# Nanobody mutants against the rhodanese domain of dual specificity protein phosphatase 1

The target was the rhodanese domain of human dual specificity protein phosphatase 1.

Target sequence: RAAQCLLLDCRSFFAFNAGHIAGSVNVRFSTIVRRRAKGAMGLEHIVPNAELRGRLLAGAYHAVVLLDERSAALDGAKRDGTLALAAGALCREARAAQVFFLKGGYEAFSASCPELCS

Starting nanobody: QGQLVESGGGLVQPGGSLRLSCADAGSDFALNLYGWYRQAPGKERELVARIFINGITVYADFVKGRFTISRDNAKSTLYLQMNSLKPEDTAMYYCAKYSLTGGRIRPDYWGQGTRVTVSA

In silico complex, binder last:
């Protein structure tokens, strides 16, 4: 059965707690975690929840949509460190999932669909 | 036009039920935000319900639990289950589609609509 999409919010913990798209999951990691991974970030670093990580590895989602605060990063634009690292980990380890970017980030979404935010 | 086709409208007595469908043949259905809107004669088009790509839903206040929006991504079909219908629900019902990956969020398409008439 075709599954729903997963939304991953790459903003800081504080930004996420101040407001986020309902049902989205915050991706967060520290420079200490990044250094311990010795360069390459894995899904265990970006998705600490083991159940969610297991679903990603099993290909349970139709797609994973990444977002940050307001990137107007259009076609080919560079992502910030968090966004790029999350995308890389997903592409390497969750090969069954398509990965997309929410253009305009939380700022654009919350302006247009505030009722879908909490 | 062309890509969104509503069906399931009709004439029903107060308290009755209808299930509206909206087929979207032309795109990756799972990646779109969908909504149902309605327009009664002489009134502005108004939101009834929206459903996002992660399954989260929102309803207009007047729905009061009577309607349920759902999506079947495998069939590329949006539904609106309408229960406990009232005469004030009489309107043309439209499905609408948004592309959230393209920036500003506004409906990209509207269907042609399906008519719902609730009368004694």
């Amino acid at each position: 059965r075709a599954a729903q999409c997963l939304l991953l919010d790459c903003r800081s913990f504080f930004a996420f707690n101040a407001g986020h798209i309902a049902g989205s999951v915050n991706v967060r990691f520290s420079t200490i975690v990044r250094r311990r991974a010795k360069g390459a970030m894995g899904l265990e670093h970006i998705v600490p929840n083991a159940e969610l990580r297991g679903r990603l590895l099993a290909g349970a989602y139709h797609a994973v949509v990444l977002l940050d605060e307001r990137s107007a990063a259009l076609d080919g634009a560079k992502r910030d460190g968090t966004l790029a690292l999350a995308a890389g980990a997903l592409c390497r380890e969750a090969r069954a999932a398509q990965v997309f970017f929410l253009k305009g980030g939380y700022e654009a979404f919350s302006a247009s669909c505030p009722e879908l935010c909490s | 036009q062309g890509q969104l086709v509503e069906s399931g409208g009709g004439l029903v007595q107060p308290g009755g039920s209808l299930r509206l469908s909206c087929a979207d043949a032309g795109s990756d259905f799972a990646l779109n935000l969908y909504g149902w809107y309605r327009q009664a004669p002489g009134k502005e088009r108004e939101l009834v319900a929206r459903i996002f790509i992660n399954g989260i839903t929102v309803y207009a206040d007047f729905v009061k639990g009577r309607f349920t929006i759902s999506r079947d991504n495998a069939k590329s079909t949006l539904y609106l289950q309408m229960n406990s219908l009232k005469p004030e629900d009489t309107a043309m019902y439209y499905c609408a589609k948004y592309s959230l990956t393209g920036g500003r969020i506004r409906p990209d398409y509207w269907g042609q609509g399906t008519r719902v008439t609730v009368s004694a």

All structures and outcomes here were computed, and none was checked by experiment.

## CDR3 positions 100 and 101, and CDR2 position 53

The first mutant, L100F in CDR3 (numbered sequentially along the chain), scored below the starting design. Neither could be placed reliably on the target, so no contacts were available to explain why the aromatic ring fared worse than leucine. The start remained the incumbent, the best design so far and the parent of the next mutant.

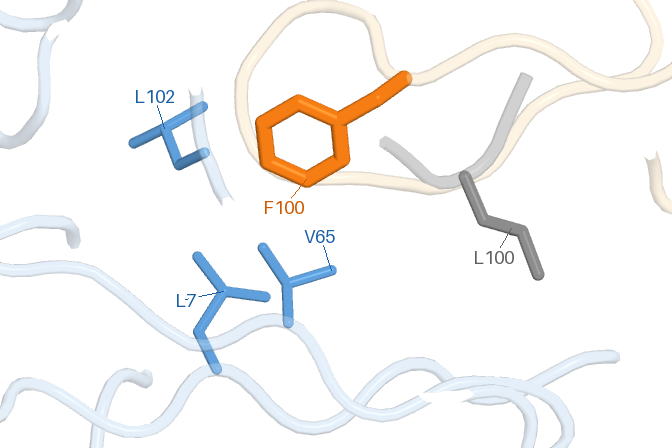
L100F near target Leu7, Val65 and Leu102, with the old binder laid onto the new pose, the old side chain gray, the new one orange and target residues blue. Only one of the repeated predictions is pictured each time, with dashes for its possible hydrogen bonds; some don't hold up in repeat predictions, and the text doesn't count them.

I53V, in CDR2, was predicted to impair binding. Valine kept the branched, hydrophobic character of isoleucine with one carbon fewer. The docking remained uncertain, so the loss could not be traced to any contact, and Ile53 stayed.

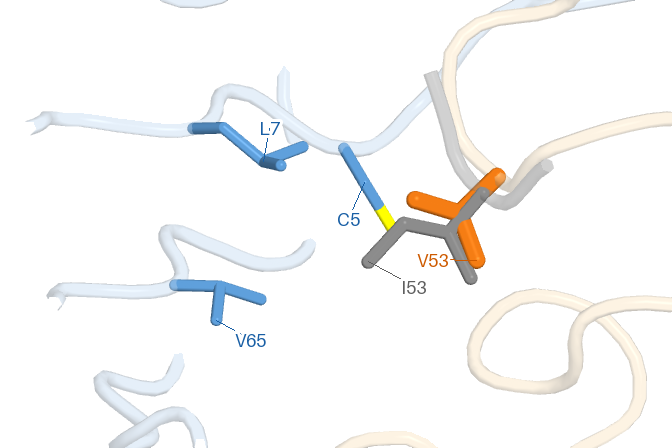
I53V with target Cys5, Leu7 and Val65.

With T101W in CDR3, the modelled interaction got stronger. The nanobody now settled into a well-defined pose, in which Trp101 lay against target Leu102. An indole offers far more nonpolar surface than threonine, and covering this loop leucine may have helped anchor the binder. The mutant became the incumbent.

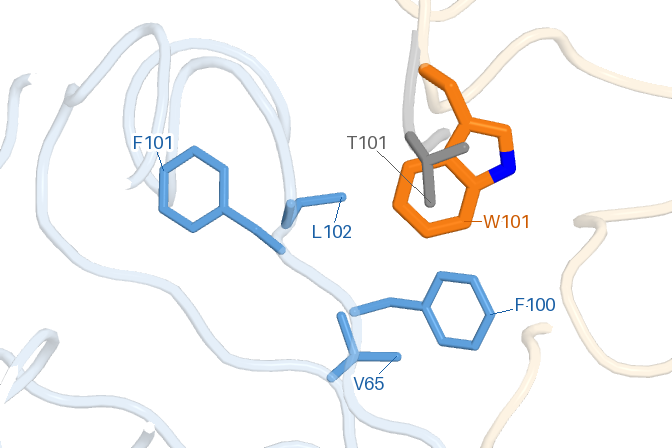
T101W with target Val65, Phe100, Phe101 and Leu102.

L100F, tried again alongside Trp101, scored level with the incumbent. Leu100 had only grazed target Leu102 and Phe109, whereas the phenylalanine packed against target Leu102. Binder Arg50, Ile56 and Trp101 gained contacts with target Glu115, Leu116 and Lys103, respectively. However, binder Asp28 lost its hydrogen bond to target His62, Ile53 left target Leu7, and Ile56 left target Gly23. These changes may have cancelled out, and the mutation was not kept.

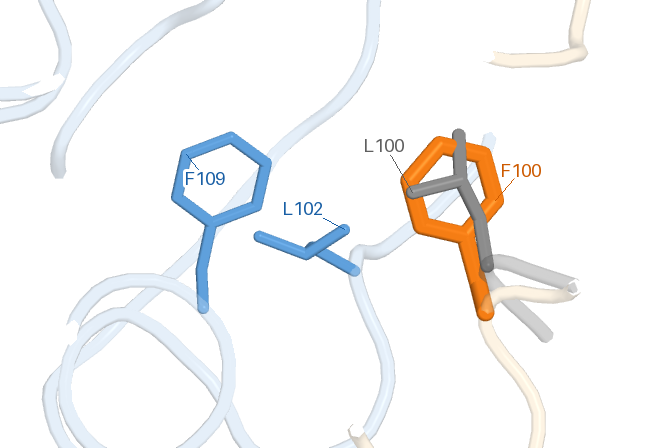
L100F with target Leu102 and Phe109.

## CDR1 position 30, and CDR2 positions 53 and 54

The CDR1 mutant A30T scored far below the incumbent. Ala30 had rested against target His62, and with threonine there the complex no longer had a dependable pose. One possible reason is that the new hydroxyl was partly buried without a hydrogen-bond partner, at a spot that had suited a methyl group.

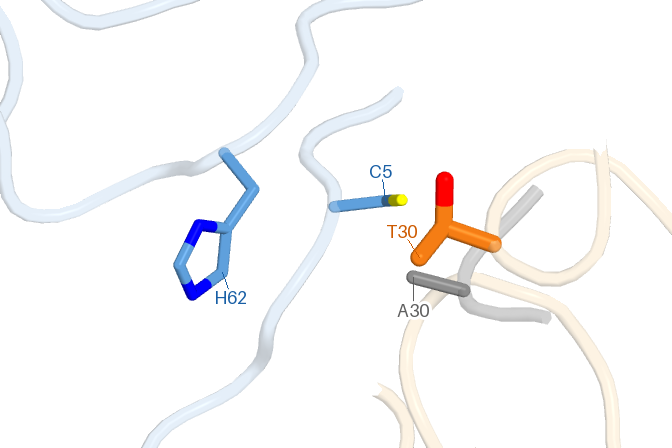
A30T with target Cys5 and His62.

I53Y was predicted to impair binding severely. Binder Ile53 had formed a backbone-to-backbone hydrogen bond with target Cys5 while packing among target Cys5, Leu7 and Val65. The tyrosine mutant could not be docked with confidence. Its long, rigid ring and polar tip probably fitted this hydrophobic patch poorly, which could also have disturbed the backbone pairing.

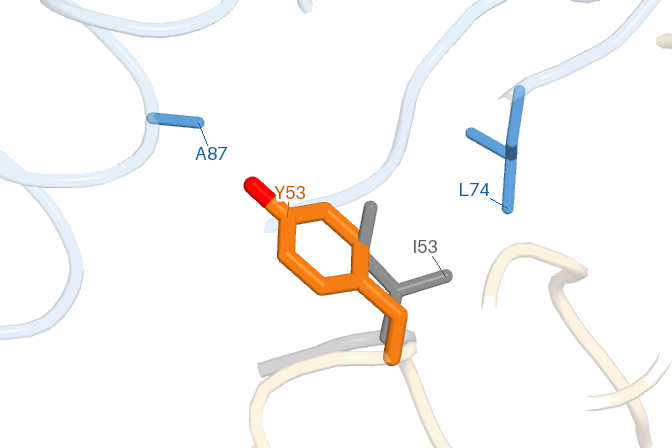
I53Y with target Leu74 and Ala87, the old binder superimposed on the new pose.

At the next residue, N54L made the modelled interaction much weaker. Asn54 had touched target Leu7 and hydrogen-bonded to the backbone of target Ala22, but the mutant had no settled placement. Leucine is similar in size and has no polar side-chain atoms, which suggests that the amide's hydrogen bond helped position CDR2.

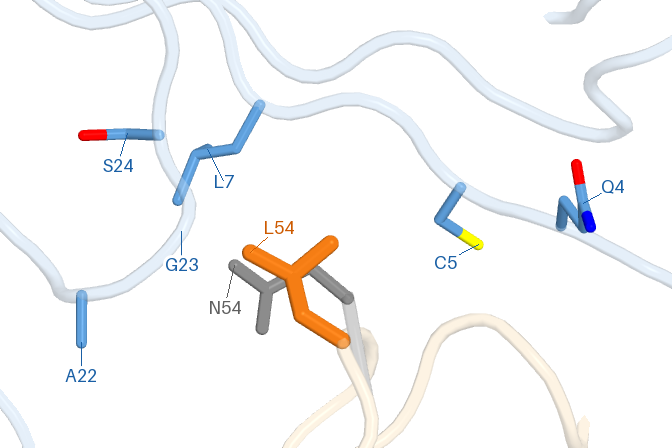
N54L with target Gln4, Cys5, Leu7, Ala22, Gly23 and Ser24.

Back in CDR1, A30Q scored far below the incumbent. The close contact between alanine and target His62 gave way to an uncertain pose. Glutamine and threonine differ in shape, but both add polar atoms, which this site may accommodate badly.

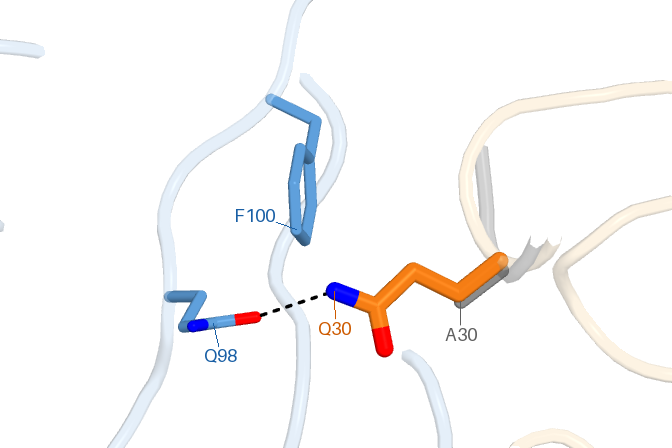
A30Q with target Gln98 and Phe100, the old binder laid onto the new pose.

The modelled interaction also weakened sharply with I53Q. No reliable arrangement replaced the packing of Ile53 on target Cys5, Leu7 and Val65, plausibly because an amide is costly to bury among nonpolar side chains. Together with valine and tyrosine, this pointed to a need for both the shape and the hydrophobicity of isoleucine. The incumbent still carried only T101W.

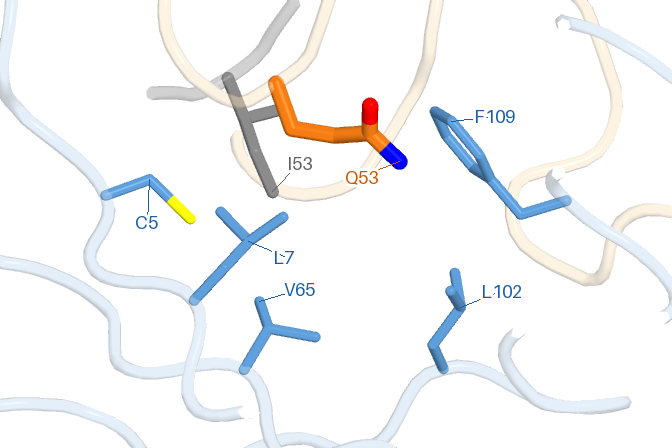
I53Q with target Cys5, Leu7, Val65, Leu102 and Phe109.

## Nonpolar side chains of CDR1 and CDR3

The pairing of L33M in CDR1 with L100F in CDR3 was predicted to improve binding, and both mutations were carried forward. Met33, like the leucine before it, only brushed target Cys113 and Leu116. Binder Phe100 replaced glancing contacts on target Leu102 and Phe109 with firmer packing on Leu102, while Ile53 lost touch with target Val65. Since L100F alone had made no difference to the same incumbent, flexible Met33 probably contributed, either by itself or together with the ring. Its contacts did not show how.

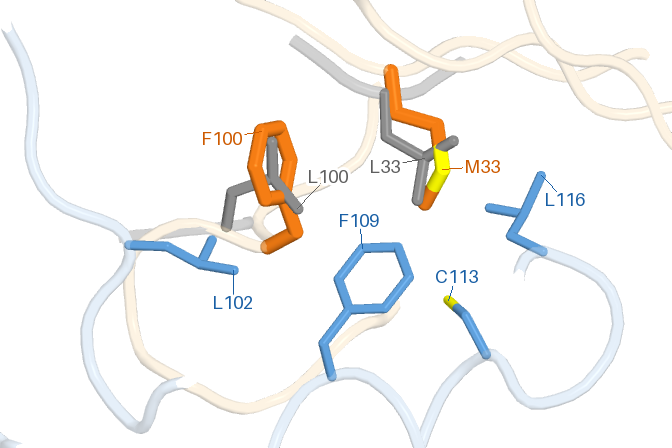
L33M and L100F with target Leu102, Phe109, Cys113 and Leu116.

L31E, in CDR1, scored far below this new incumbent. Leu31 had lain against target His62 and Phe100, and the glutamate mutant lacked a trustworthy pose. The likely cost was the exchange of a hydrophobic contact with aromatic rings for a carboxylate that prefers to remain in water.

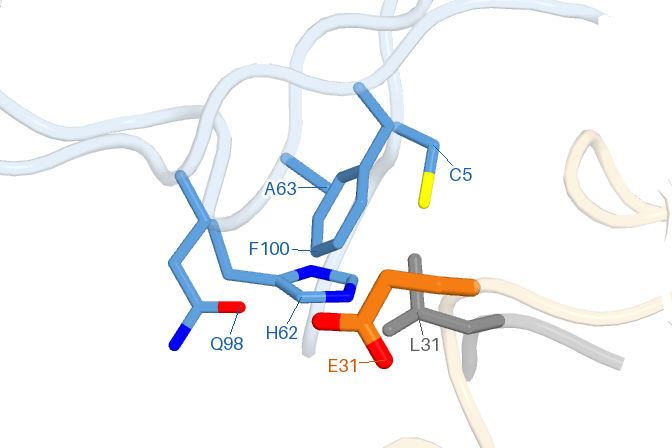
L31E with target Cys5, His62, Ala63, Gln98 and Phe100.

Combining A30V in CDR1 with I105T in CDR3 left the modelled interaction slightly weaker, and neither was retained. Val30 kept alanine's contact with target His62. Ile105 had packed against target Ser112 and Cys113, but Thr105 reached only Cys113. The backbone of binder Gly103 gained a hydrogen bond to target Ser112, while Ile53 lost its backbone bond to target Cys5, Leu31 left target His62, and Trp101 left target Phe100. The small loss could not be assigned to either mutation. Still, the pose survived with valine, which is close to threonine in size, hinting that polarity was the larger problem at position 30.

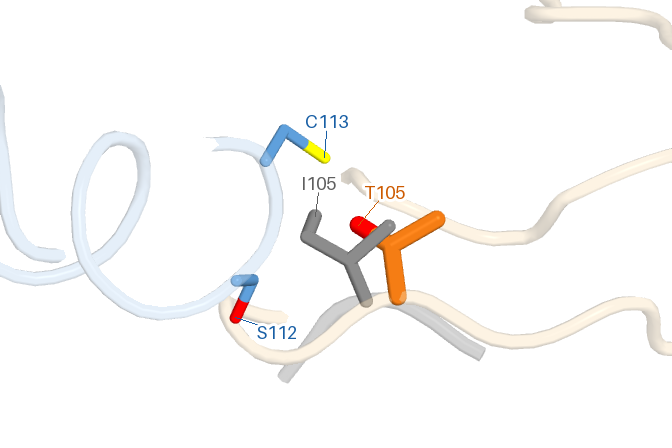
I105T with target Ser112 and Cys113.

## CDR2 positions 55 to 58 and the CDR3 glycines

G55L left predicted binding essentially unchanged. Gly55 had scarcely reached target Gln4, whereas leucine packed against it. The backbones of binder Arg71 and Gly103 also gained hydrogen bonds to target Arg1 and Ser112, respectively. There appeared to be room for a side chain here, but the extra contacts brought no net benefit, and the incumbent kept its glycine.

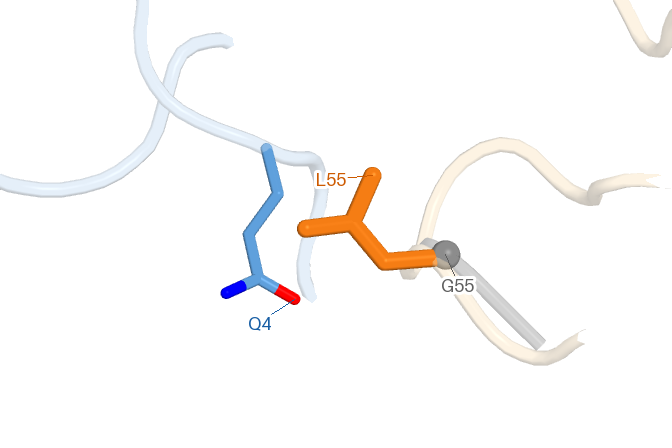
G55L with target Gln4.

I56W was predicted to impair binding greatly. Ile56 had sat against target Ala22 and Gly23, and with tryptophan the binder's placement became uncertain. Such small residues let a partner come close to the target's backbone, so there may have been no space for an indole.

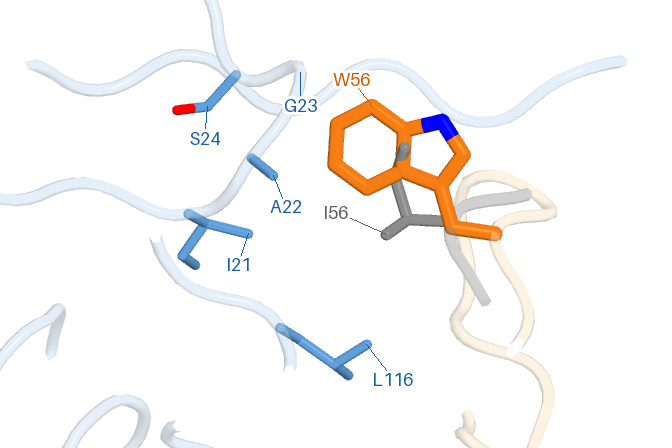
I56W with target Ile21, Ala22, Gly23, Ser24 and Leu116.

The double mutant N54G and G55D scored far below the incumbent. Asn54 had supplied packing on target Leu7 and a hydrogen bond to target Ala22, and Gly55 had skimmed target Gln4. No convincing pose remained after the change. Loss of the amide would agree with the N54L result, although the new charge at position 55 or altered loop flexibility could also have been responsible.

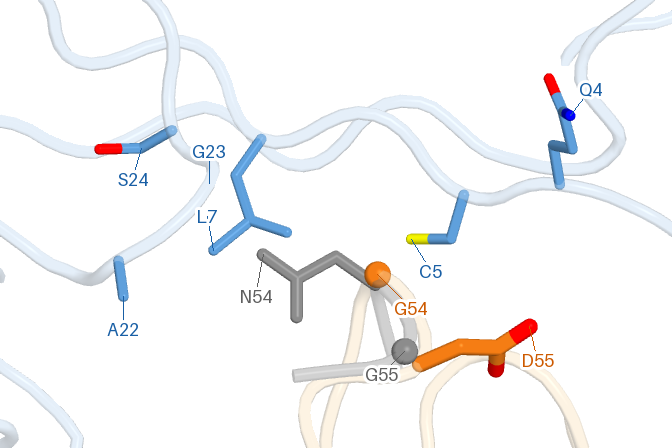
N54G and G55D with target Gln4, Cys5, Leu7, Ala22, Gly23 and Ser24.

V58S, further along CDR2, made the modelled interaction much stronger, and the mutant became the incumbent. Serine packed against target Glu115 and Leu116 just as valine had, and binder Phe52 lost its contact with target Leu116. These contacts did not account for so large a gain. A small hydroxyl-bearing side chain may simply be a better neighbour for the charged glutamate than valine's methyl groups.

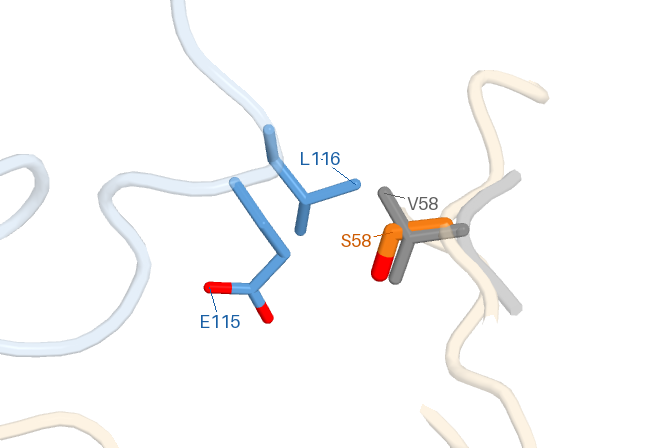
V58S with target Glu115 and Leu116.

In CDR3, G102S together with G103P scored below the incumbent and was set aside. Both glycines had lightly touched target Lys103, and Gly103 had also grazed target Ala108. Ser102 found no lasting partner, while Pro103 packed against target Leu102 and Phe109 and made a backbone hydrogen bond to target Ser112. Binder Ile53 and Phe100 gained contact with target Val65, and Ser58 hydrogen-bonded to target Glu115. However, binder Ile105 came away from target Phe109 and Cys113. A stiffer loop may have displaced that isoleucine at a cost greater than the gains, though the two mutations were not tested separately.

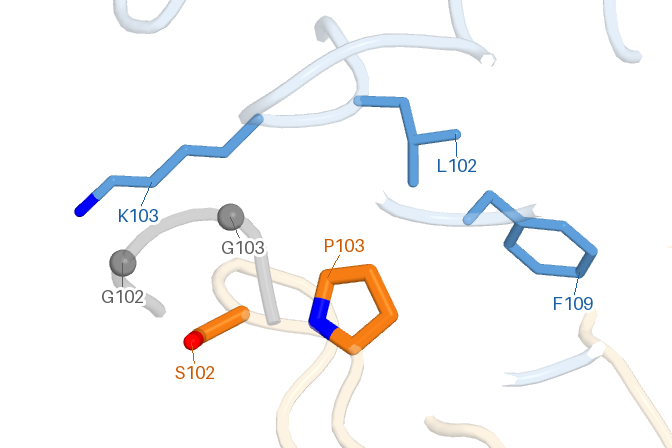
G102S and G103P with target Leu102, Lys103 and Phe109, the old binder overlaid on the new pose.

## The interface as a whole

The best design carried L33M, V58S, L100F and T101W. It scored far above the start and had a confidently predicted interface.

Final nanobody: QGQLVESGGGLVQPGGSLRLSCADAGSDFALNMYGWYRQAPGKERELVARIFINGITSYADFVKGRFTISRDNAKSTLYLQMNSLKPEDTAMYYCAKYSFWGGRIRPDYWGQGTRVTVSA

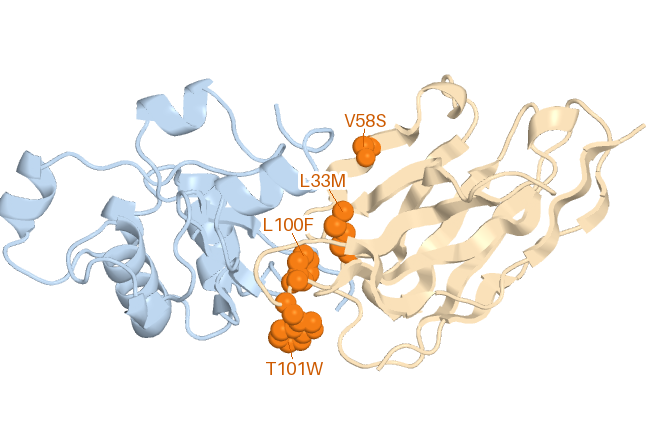
The final complex, with the target pale blue, the binder pale orange and the side chains that differ from the start as orange spheres.

The predictions favored a closely fitted CDR2. In the final model, binder Ile53 paired with the backbone of target Cys5, Asn54 hydrogen-bonded to target Ala22, and Ile56 lay against target Ala22 and Leu116. These positions preferred medium-sized aliphatic side chains on either side of an amide, while position 58 did much better with serine than valine beside target Glu115. Binder Arg50 formed a salt bridge with that glutamate and Phe52 covered target Leu7, Ile21 and Phe109, although neither was varied.

In CDR1, the models preferred a small nonpolar residue at 30 and a hydrophobic one at 31, both against target His62, to which binder Asp28 hydrogen-bonded. Met33, on target Cys113, was favored in combination with binder Phe100, on target Leu102. Elsewhere in CDR3, Ile105 covered target Phe109, Ser112 and Cys113 at the end of a helix. Tryptophan at 101 had first brought a defined pose, though it was not among the final model's steady contacts. Framework residues Asn73 and Ala74, also unvaried, met target Ala2.

The predictions argued against polar residues at binder position 30, a negative charge at 31, replacing Ile53 or Asn54, a bulky ring at 56, and the serine-proline pair at 102 and 103. Mutants that added contacts did not necessarily score higher, so preserving the fit of these loops appeared to matter more than enlarging the interface.